# Shaping an antibody to an extradiol ring-cleavage dioxygenase

How can an antibody cover exposed hydrocarbon while accommodating the charges beside it? That is the problem posed by this mostly helical site on an extradiol ring-cleavage dioxygenase from Actinomycetota, possibly one domain of the enzyme.

Target: MSLDRFNPDLAVHRLVQELKRDRILREEFERDPAAVAERSGLSAAEVAAIRGRDFKALFELGMHPFLLGQLSRLIFGTTEGTATSAAAEALVASLRGEDAPAS

Starting antibody Fv: VH: QVQLVQSGAEVKKPGSSVKVSCKASGYTITRYDMHWVRQAPGQGLEWIGYIFPRLGSLEYNQKFKDKATITADESTNTAYMELSSLRSEDTAVYYCARGEDGDDYWGQGTLVTVSS VL: DIQMTQSPSTLSASVGDRVTITCSASSSVFFLHWYQQKPGKAPKLLIYTASNLQSGVPARFSGSGSGTEFTLTISSLQPDDFATYYCHQMLFPPLTFGQGTKVEVK

Here is the predicted structure of the unmutated complex.
């Protein structure tokens, strides 16, 4: 028994690939991830999860774990080692079901 | 039944190349990530890279980015890894593996021996 | 890159012993897996995502830990358990393995 949670058609998968190849878009994403996600055609659920840094929600929507890891670094800024550490902690905390958004 | 069957052992001279195949049955290889892992004699496991054709994703461990080329052929349901400019240090068993939570599918391994 | 460091590198044990192997990550990980490998064979998954026992694996195997520190425990070592064990993180490429822990007869 393995229920296939993975959804290859989830729009965030394409956004991650676009962000990897487009530095200007990546910089815009770092400043306002939800705005970029919305205009990139992501669903309301995807946009809300990105806004709230709710990586568990993205995982449950069917996001592939490797791209989820890349997304966390993109949200926290890929050029900073400290941001990479913070990204890892936030991603892992969210996947464990810990409340990432305190606000 | 998911099964991964790799091509047979190879003996190669330094400077040549080798292409290892990994034929999948029981599923369509483009819908899952396929990993390549190596193990030199008496050594541990090293991750080489993966391909995920459905997502357009291909990543290499930087150690191997100039050594290995990973591809997949949907029409034959077969993944490949080519090793170029072989050296004696490339002597190892090479595995293909399908990664997924709760699933564990490995090929039987392909020994590549590089010697004069 | 996330470094995965196992301890010990080699462990001598007798049948019936409780065996504990640790895995330390240089930063937080989540999809942490434990593999068993016997000579001439492909690795076999034992524990996935730190603590979930893979189907068909004996209940004497268990995993624990989170964040950066993880443990594989064999509650009562059996003859079939003499093998090399690897931890593996599958979230942040490069998807690194620990260096391995060989459990051998003593």
């Amino acid at each position: 028994m393995s229920l296939d949670r993975f959804n290859p058609d989830l729009a965030v998968h394409r956004l991650v690939q676009e962000l990897k190849r487009d530095r200007i878009l990546r910089e815009e994403f770092e400043r306002d991830p939800a705005a970029v996600a919305e205009r990139s055609g992501l669903s309301a659920a995807e946009v809300a999860a990105i806004r709230g840094r709710d990586f568990k929600a993205l995982f449950e929507l069917g996001m592939h774990p490797f791209l989820l890891g890349q997304l966390s670094r993109l949200i926290f800024g890929t050029t900073e080692g400290t941001a990479t550490s913070a990204a890892a902690e936030a991603l892992v905390a969210s996947l464990r079901g810990e409340d990432a958004p305190a606000s | 039944q998911v099964q991964l069957v790799q091509s047979g052992a190879e003996v190669k001279k330094p400077g040549s190349s080798v292409k290892v195949s990994c034929k999948a049955s029981g599923y369509t290889i483009t819908r899952y990530d396929m990993h390549w892992v190596r193990q030199a004699p008496g050594q541990g496991l090293e991750w080489i890279g993966y391909i995920f054709p459905r997502l357009g994703s291909l990543e290499y461990n930087q150690k191997f980015k100039d050594k290995a080329t990973i591809t997949a052929d949907e029409s034959t349901n077969t993944a490949y890894m080519e090793l170029s400019s072989l050296r004696s240090e490339d002597t190892a068993v090479y595995y293909c593996a399908r990664g997924e939570d709760g699933d564990d599918y490995w090929g039987q391994g392909t020994l590549v021996t590089v010697s004069s | 890159d996330i470094q995965m460091t196992q301890s010990p590198s080699t462990l001598s044990a007798s049948v019936g012993d409780r065996v504990t192997i640790t895995c330390s990550a240089s930063s937080s990980v989540f999809f942490l897996h434990w593999y068993q490998q016997k000579p001439g064979k492909a690795p076999k998954l034992l524990i996935y995502t730190a603590s979930n026992l893979q189907s068909g694996v004996p209940a004497r195997f268990s995993g624990s830990g989170s964040g950066t520190e993880f443990t594989l425990t064999i509650s009562s070592l059996q003859p079939d358990d003499f093998a090399t064990y690897y931890c593996h993180q599958m979230l942040f490429p490069p998807l690194t393995f620990g260096q391995g822990t060989k459990v051998e007869v003593k």

All structures and binding effects here are computed, not measured, and may be mistaken. Numbering is sequential along each chain. Each round modifies the current lead, initially the starting antibody, and substitutions carry forward only where stated.

## Round 1: heavy Y to H at position 32; light M to L at position 90

Problem: Heavy Y32 has no steady contact, and light M90 rests against target F66. What do these substitutions change?

Solution: Predicted affinity holds steady. Heavy H32 only grazes target L3, and light L90 grazes target F66, suggesting little depends on either contact.

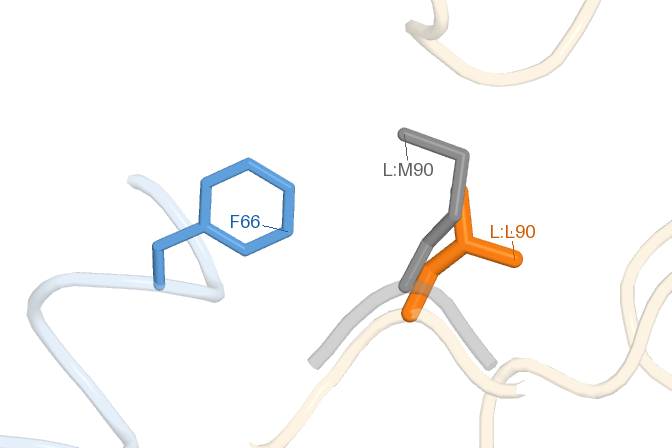
Light M to L at position 90 beside target F66, with old side chains gray, new ones orange and target residues blue. The close-ups each come from a single predicted structure, whose polar contacts are dashed; the text goes by what most predictions agree on, which may be fewer bonds.

## Round 2: heavy Y to V at position 50, F to T at 52, R to K at 54

Problem: Heavy Y50 touches target F66, heavy F52 meets target F6 and H64, and heavy R54 contacts target P8 and D9. Can smaller residues serve?

Solution: The predicted effect is neutral. Heavy V50 retains target F66, heavy T52 skims target H64, and heavy K54 meets target L3 and P8. Both rings and the salt bridge to target D9 seem dispensable here.

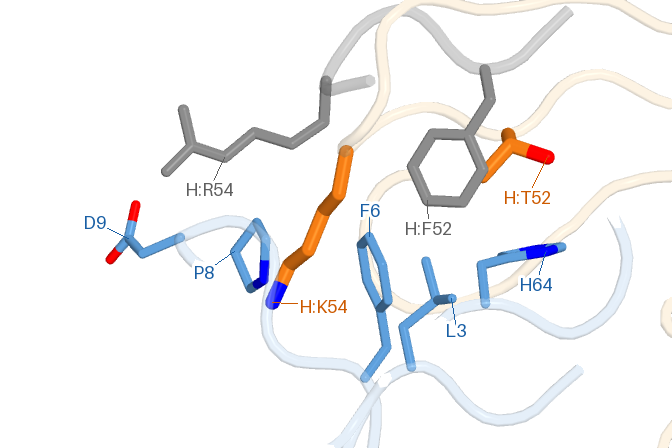
Heavy R to K at position 54 and F to T at 52, near target P8, D9 and H64.

## Round 3: heavy R to H at position 54, L to I at 55; light L to W at position 91

Problem: Heavy R54 pairs with target D9, and heavy L55 nestles among target F6, P8, H13, H64 and L67. Light L91 touches target P65 and L91. How does reshaping them fare?

Solution: Predicted affinity falls. Heavy H54 hydrogen-bonds to target D9, heavy I55 meets target H13, Q17 and L67, and light W91 lies against target L91, V92 and L95. Lost packing may contribute, but no substitution is isolated.

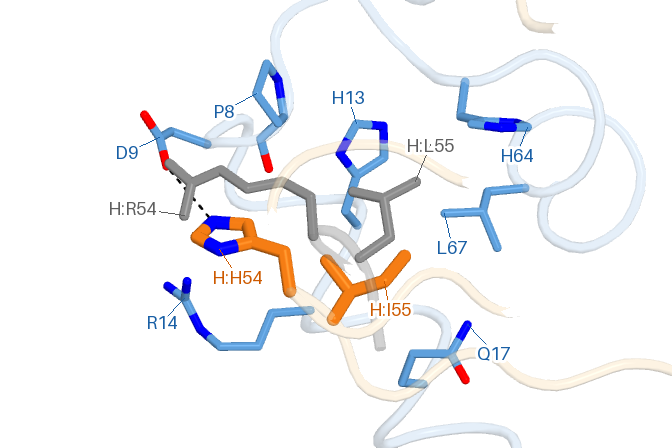
Heavy L to I at position 55 and R to H at 54, near target P8, D9 and H13.

## Round 4: heavy E to D at position 59; light V to I at position 29

Problem: Heavy E59 salt-bridges target K20 and hydrogen-bonds to target Q70, while light V29 brushes target V92. Does length matter?

Solution: Predicted binding is essentially unchanged. Light I29 still brushes target V92, while heavy D59 loses both partners, which therefore appear to contribute little.

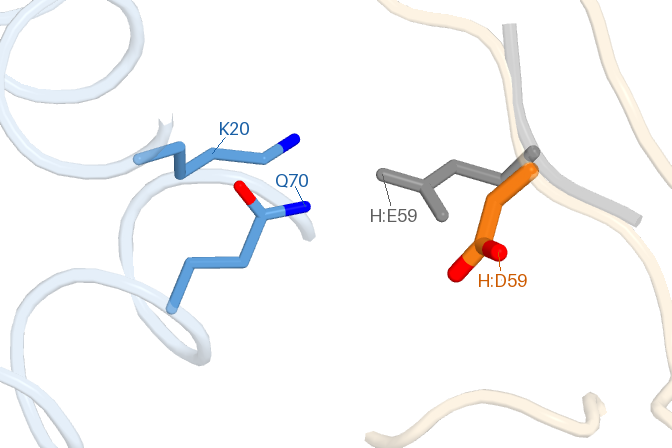
Heavy E to D at position 59, near target K20 and Q70.

## Round 5: heavy R to W at position 31, D to Y at 33, L to I at 55

Problem: Heavy R31 grazes target F6, heavy D33 contacts target H64 and F66, and heavy L55 occupies its pocket by target H13. What follows from adding rings and moving a branch?

Solution: Predicted affinity stays level. Heavy W31 reaches target P8, heavy Y33 covers target H64 and F66, and heavy I55 keeps only target H13 and L67. Gains may offset losses.

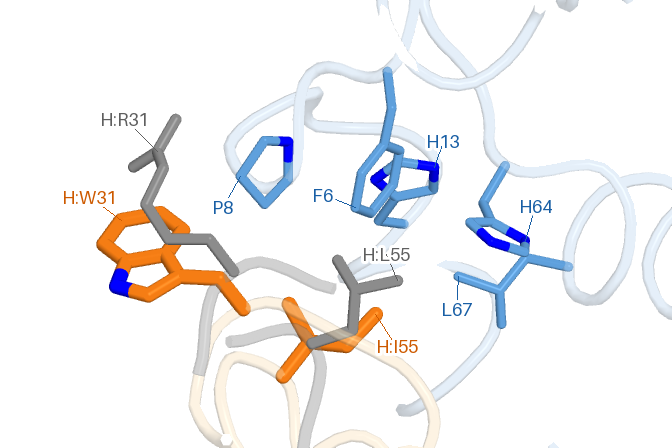
Heavy L to I at position 55 and R to W at 31, near target F6, P8 and H13.

## Round 6: heavy D to S at position 33, F to H at 52, L to Y at 55

Problem: Heavy D33, F52 and L55 all contact target H64. Do these polar replacements suit it?

Solution: The modelled interface deteriorates. Heavy H52 keeps target H64, heavy S33 merely skims it, and heavy Y55 meets target P8, H13 and L67. Lost packing on target F6 could matter, though other rounds tolerate similar losses.

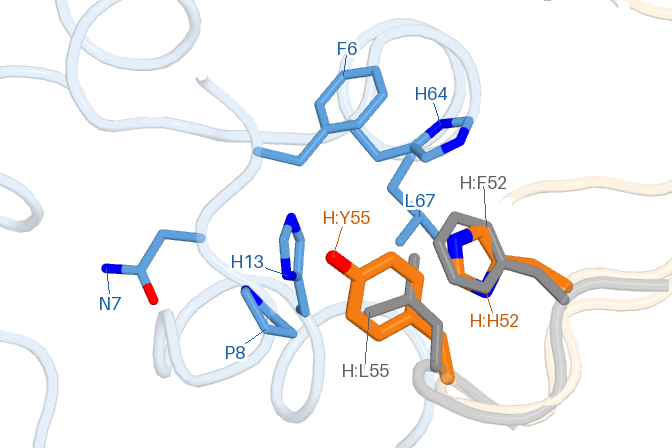
Heavy L to Y at position 55 and F to H at 52, near target F6 and H64.

## Round 7: light F to Y at position 30, L to T at 91

Problem: Light F30 lies on target V92, L95 and R96, and light L91 on target P65 and L91. What do hydroxyl groups do here?

Solution: The pair is predicted to diminish binding, and the pose shifts. Light Y30 loses target V92, while light T91 only brushes target G69 and L91. This greasy surface probably repays polar groups poorly.

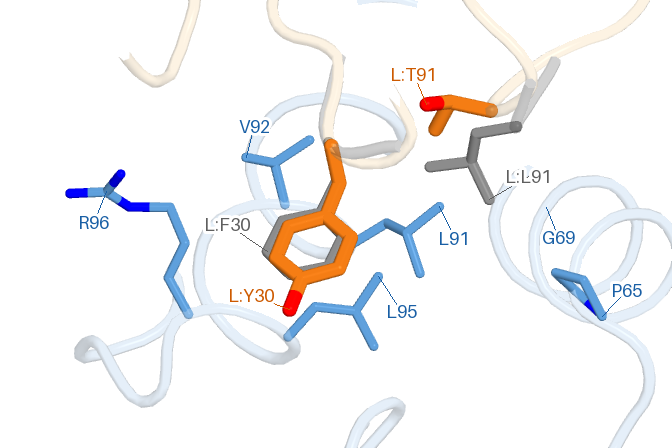
Light F to Y at position 30 and L to T at 91, near target L91, V92 and L95.

## Round 8: heavy E to L at position 59; light F to V at position 92

Problem: Heavy E59 engages target K20 and Q70, and light F92 covers target G69, A88 and L91. Can aliphatic residues substitute?

Solution: Predicted affinity falls sharply. Neither newcomer makes steady contact. Since round 4 tolerates losing heavy E59's partners, the missing ring is the likelier cause.

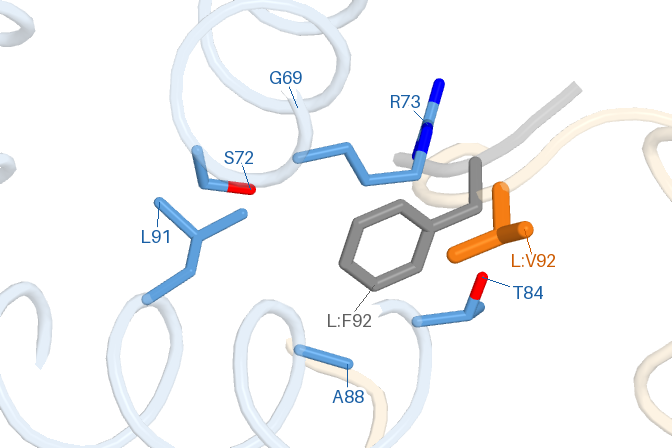
Light F to V at position 92, near target G69, A88 and L91.

## Round 9: heavy G to Q at position 56; light F to A at position 92

Problem: Heavy G56 grazes target Q17, and light F92 sits over target G69, A88 and L91. What if one grows and the other shrinks?

Solution: This design is predicted to bind worse. The pose shifts, heavy Q56 hydrogen-bonds to target R21, and light A92 only skims target R73. Small target residues plausibly leave a hollow that needs a ring.

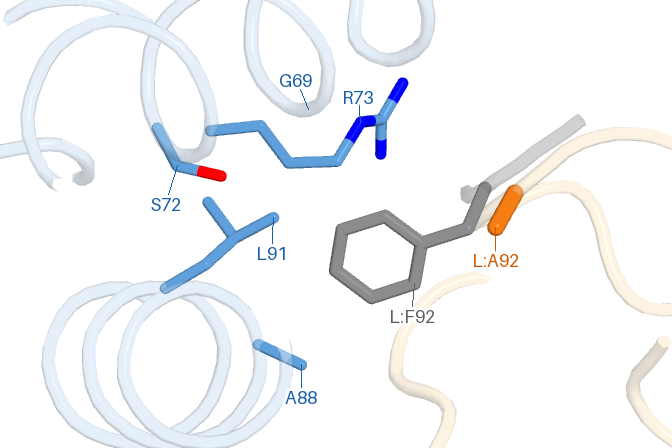
Light F to A at position 92, near target G69, R73 and A88.

## Round 10: heavy Y to N at position 50, L to V at 55

Problem: Heavy Y50 rests on target F66, and heavy L55 spans target F6 to L67. What does trimming them do?

Solution: Predicted affinity hardly moves. Heavy N50 retains target F66, and heavy V55 keeps target P8 and H13. Heavy F52 now reaches target P8, perhaps compensating.

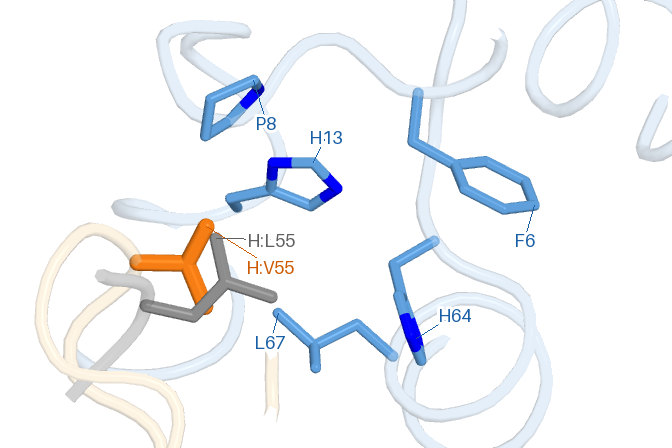
Heavy L to V at position 55, near target P8, H13 and L67.

## Round 11: heavy R to K at position 54, D to L at 101; light L to G at position 91

Problem: Heavy R54 pairs with target D9, heavy D101 brushes target F59, and light L91 touches target P65 and L91. Can hydrophobic bulk be relocated?

Solution: The modelled interface is comparable. Heavy K54 preserves the salt bridge. Heavy L101 meets target L3, F59 and P65, possibly offsetting light G91's faint contact.

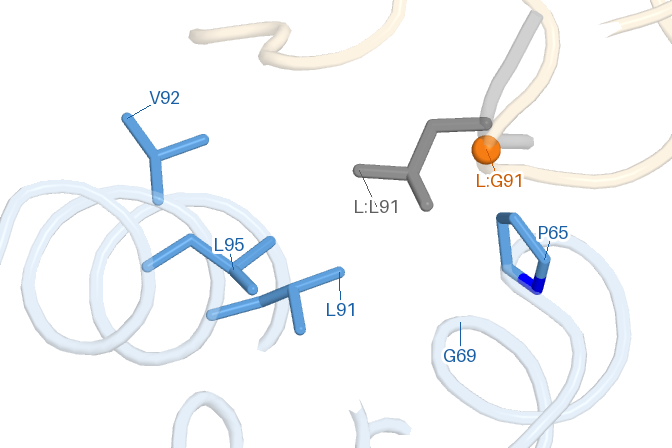
Light L to G at position 91, near target P65 and L91.

## Round 12: heavy F to R at position 52, D to G at 101

Problem: Heavy F52 lies against target F6 and H64, and heavy D101 grazes target F59. What happens when both positions change charge?

Solution: The predicted effect is strongly negative. No reliable pose emerges, so contacts cannot explain it.

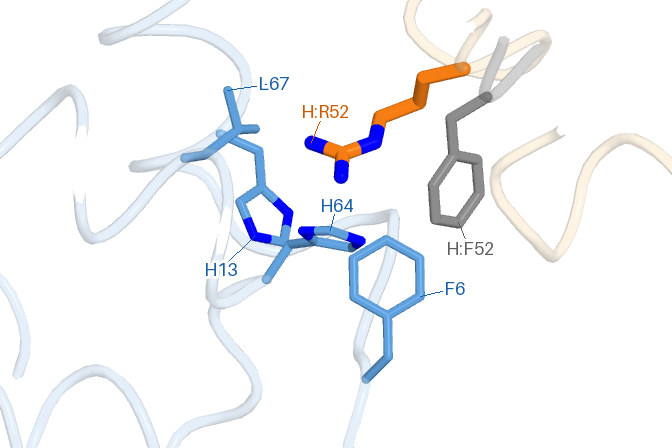
Heavy F to R at position 52, near target F6 and H64.

## Round 13: heavy D to Y at position 33, R to M at 54; light F to A at position 31

Problem: Heavy D33 contacts target H64 and F66, heavy R54 target P8 and D9, and light F31 target F59, P65 and L95. How does this exchange fare?

Solution: The design is predicted to bind far worse. Heavy Y33 and M54 pack against the same partners, but light A31 loses contact. With heavy Y33 tolerated in round 5, suspicion falls chiefly on the lost light-chain ring.

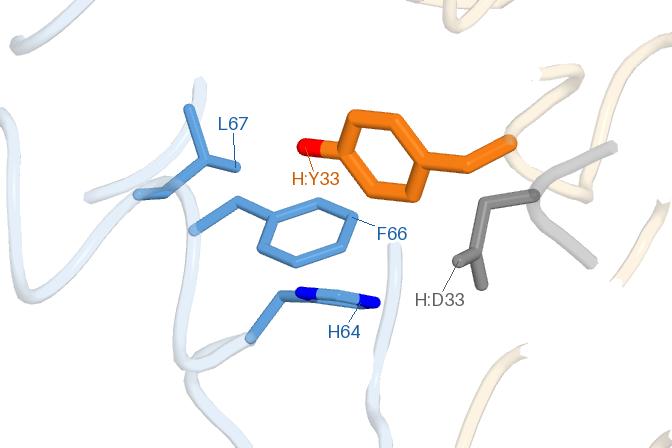
Heavy D to Y at position 33, near target H64 and F66.

## Round 14: heavy G to D at position 56; light M to L at position 90

Problem: Heavy G56 skims target Q17, and light M90 rests on target F66. What do an acid and a branched chain bring?

Solution: Predicted affinity rises, making this the current lead. Heavy D56 salt-bridges target R21, while light L90 just brushes target F66. Round 1 includes light L90 without benefit, so the charge pair probably explains the gain.

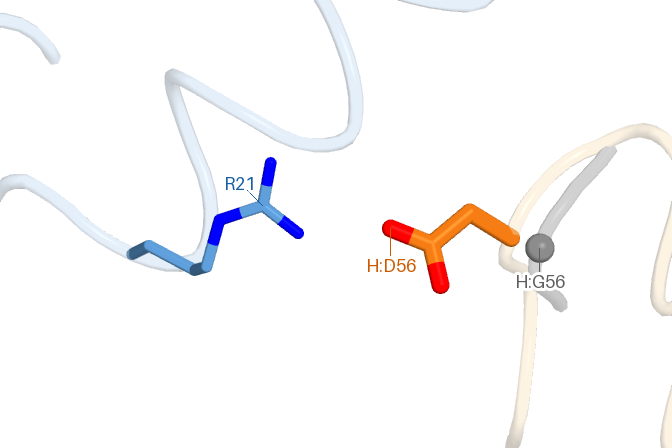
Heavy G to D at position 56, beside target R21.

## Round 15: heavy L to F at position 55; light F to W at position 31

Problem: Heavy L55 sits among target F6, P8, H13, H64 and L67, and light F31 now touches target F59 and P65. Is there room for more bulk?

Solution: The modelled interface improves, and both substitutions join the current lead. Heavy F55 trades target H64 for Q17, while light W31 adds target M1 and L95. Broader rings likely bury more surface, though their contributions cannot be separated.

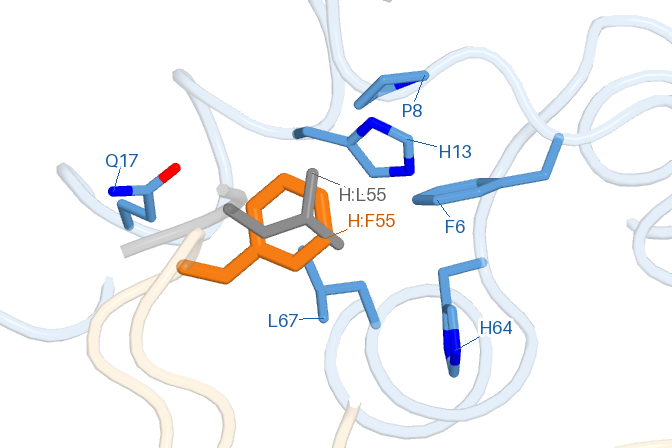
Heavy L to F at position 55, near target F6, H13 and L67.

## Round 16: heavy S to D at position 57; light P to T at position 93, L to F at 95

Problem: Heavy S57 hydrogen-bonds to target Q70, light P93 grazes target R73, and light L95 touches target F66. How does the site respond?

Solution: The trio is predicted to boost binding and is kept. Heavy D57 salt-bridges target K20 and hydrogen-bonds to target Q17 and Q70. Light T93's backbone hydrogen-bonds to target R73, and light F95 packs against target F66. Any of these could help.

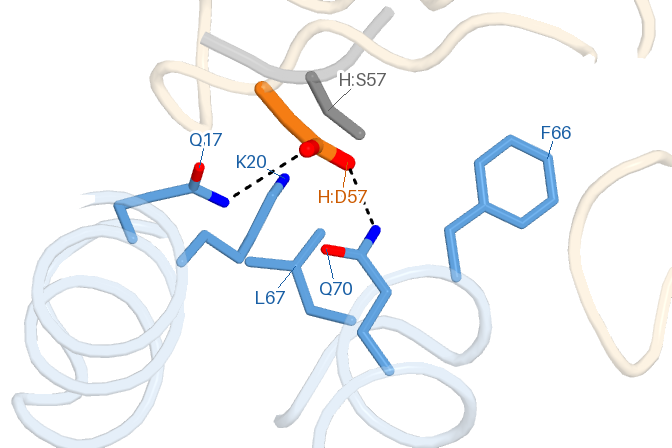
Heavy S to D at position 57, near target Q17, K20 and Q70.

## What the target wants

The best design combines rounds 14, 15 and 16. It has a confidently modelled interface and is predicted to bind far better than the start.

Final antibody: VH: QVQLVQSGAEVKKPGSSVKVSCKASGYTITRYDMHWVRQAPGQGLEWIGYIFPRFDDLEYNQKFKDKATITADESTNTAYMELSSLRSEDTAVYYCARGEDGDDYWGQGTLVTVSS VL: DIQMTQSPSTLSASVGDRVTITCSASSSVFWLHWYQQKPGKAPKLLIYTASNLQSGVPARFSGSGSGTEFTLTISSLQPDDFATYYCHQLLFTPFTFGQGTKVEVK

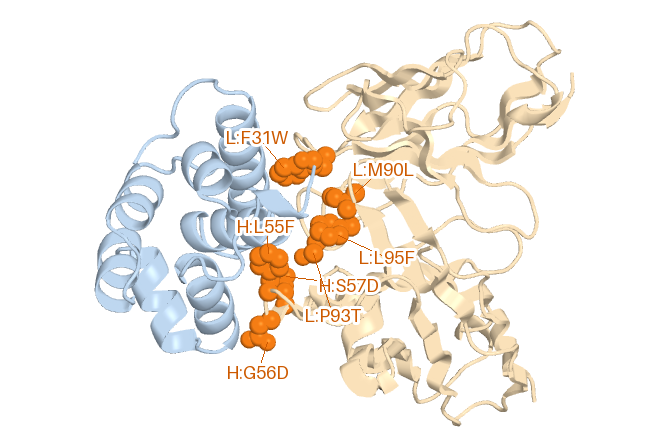
The final complex, with the target pale blue, the antibody pale orange and changed side chains as orange spheres.

The predictions favor rings on the hydrophobic patches: light F92 over target G69, A88 and L91, light W31 on target P65 and L95, and heavy F55 among target F6, P8 and H13. Light F30 covers target V92 and L95, while heavy Y50 and light F95 help enclose target F66. At the basic edge, the models favor acids, with heavy D56 facing target R21 and heavy D57 facing target K20. Heavy positions 50, 54 and 59 appear more forgiving.

The predictions argue against shrinking light positions 31 or 92, adding hydroxyls at light 30 and 91 together, and combining heavy R52 with G101. Because substitutions come in groups, these preferences remain inferences.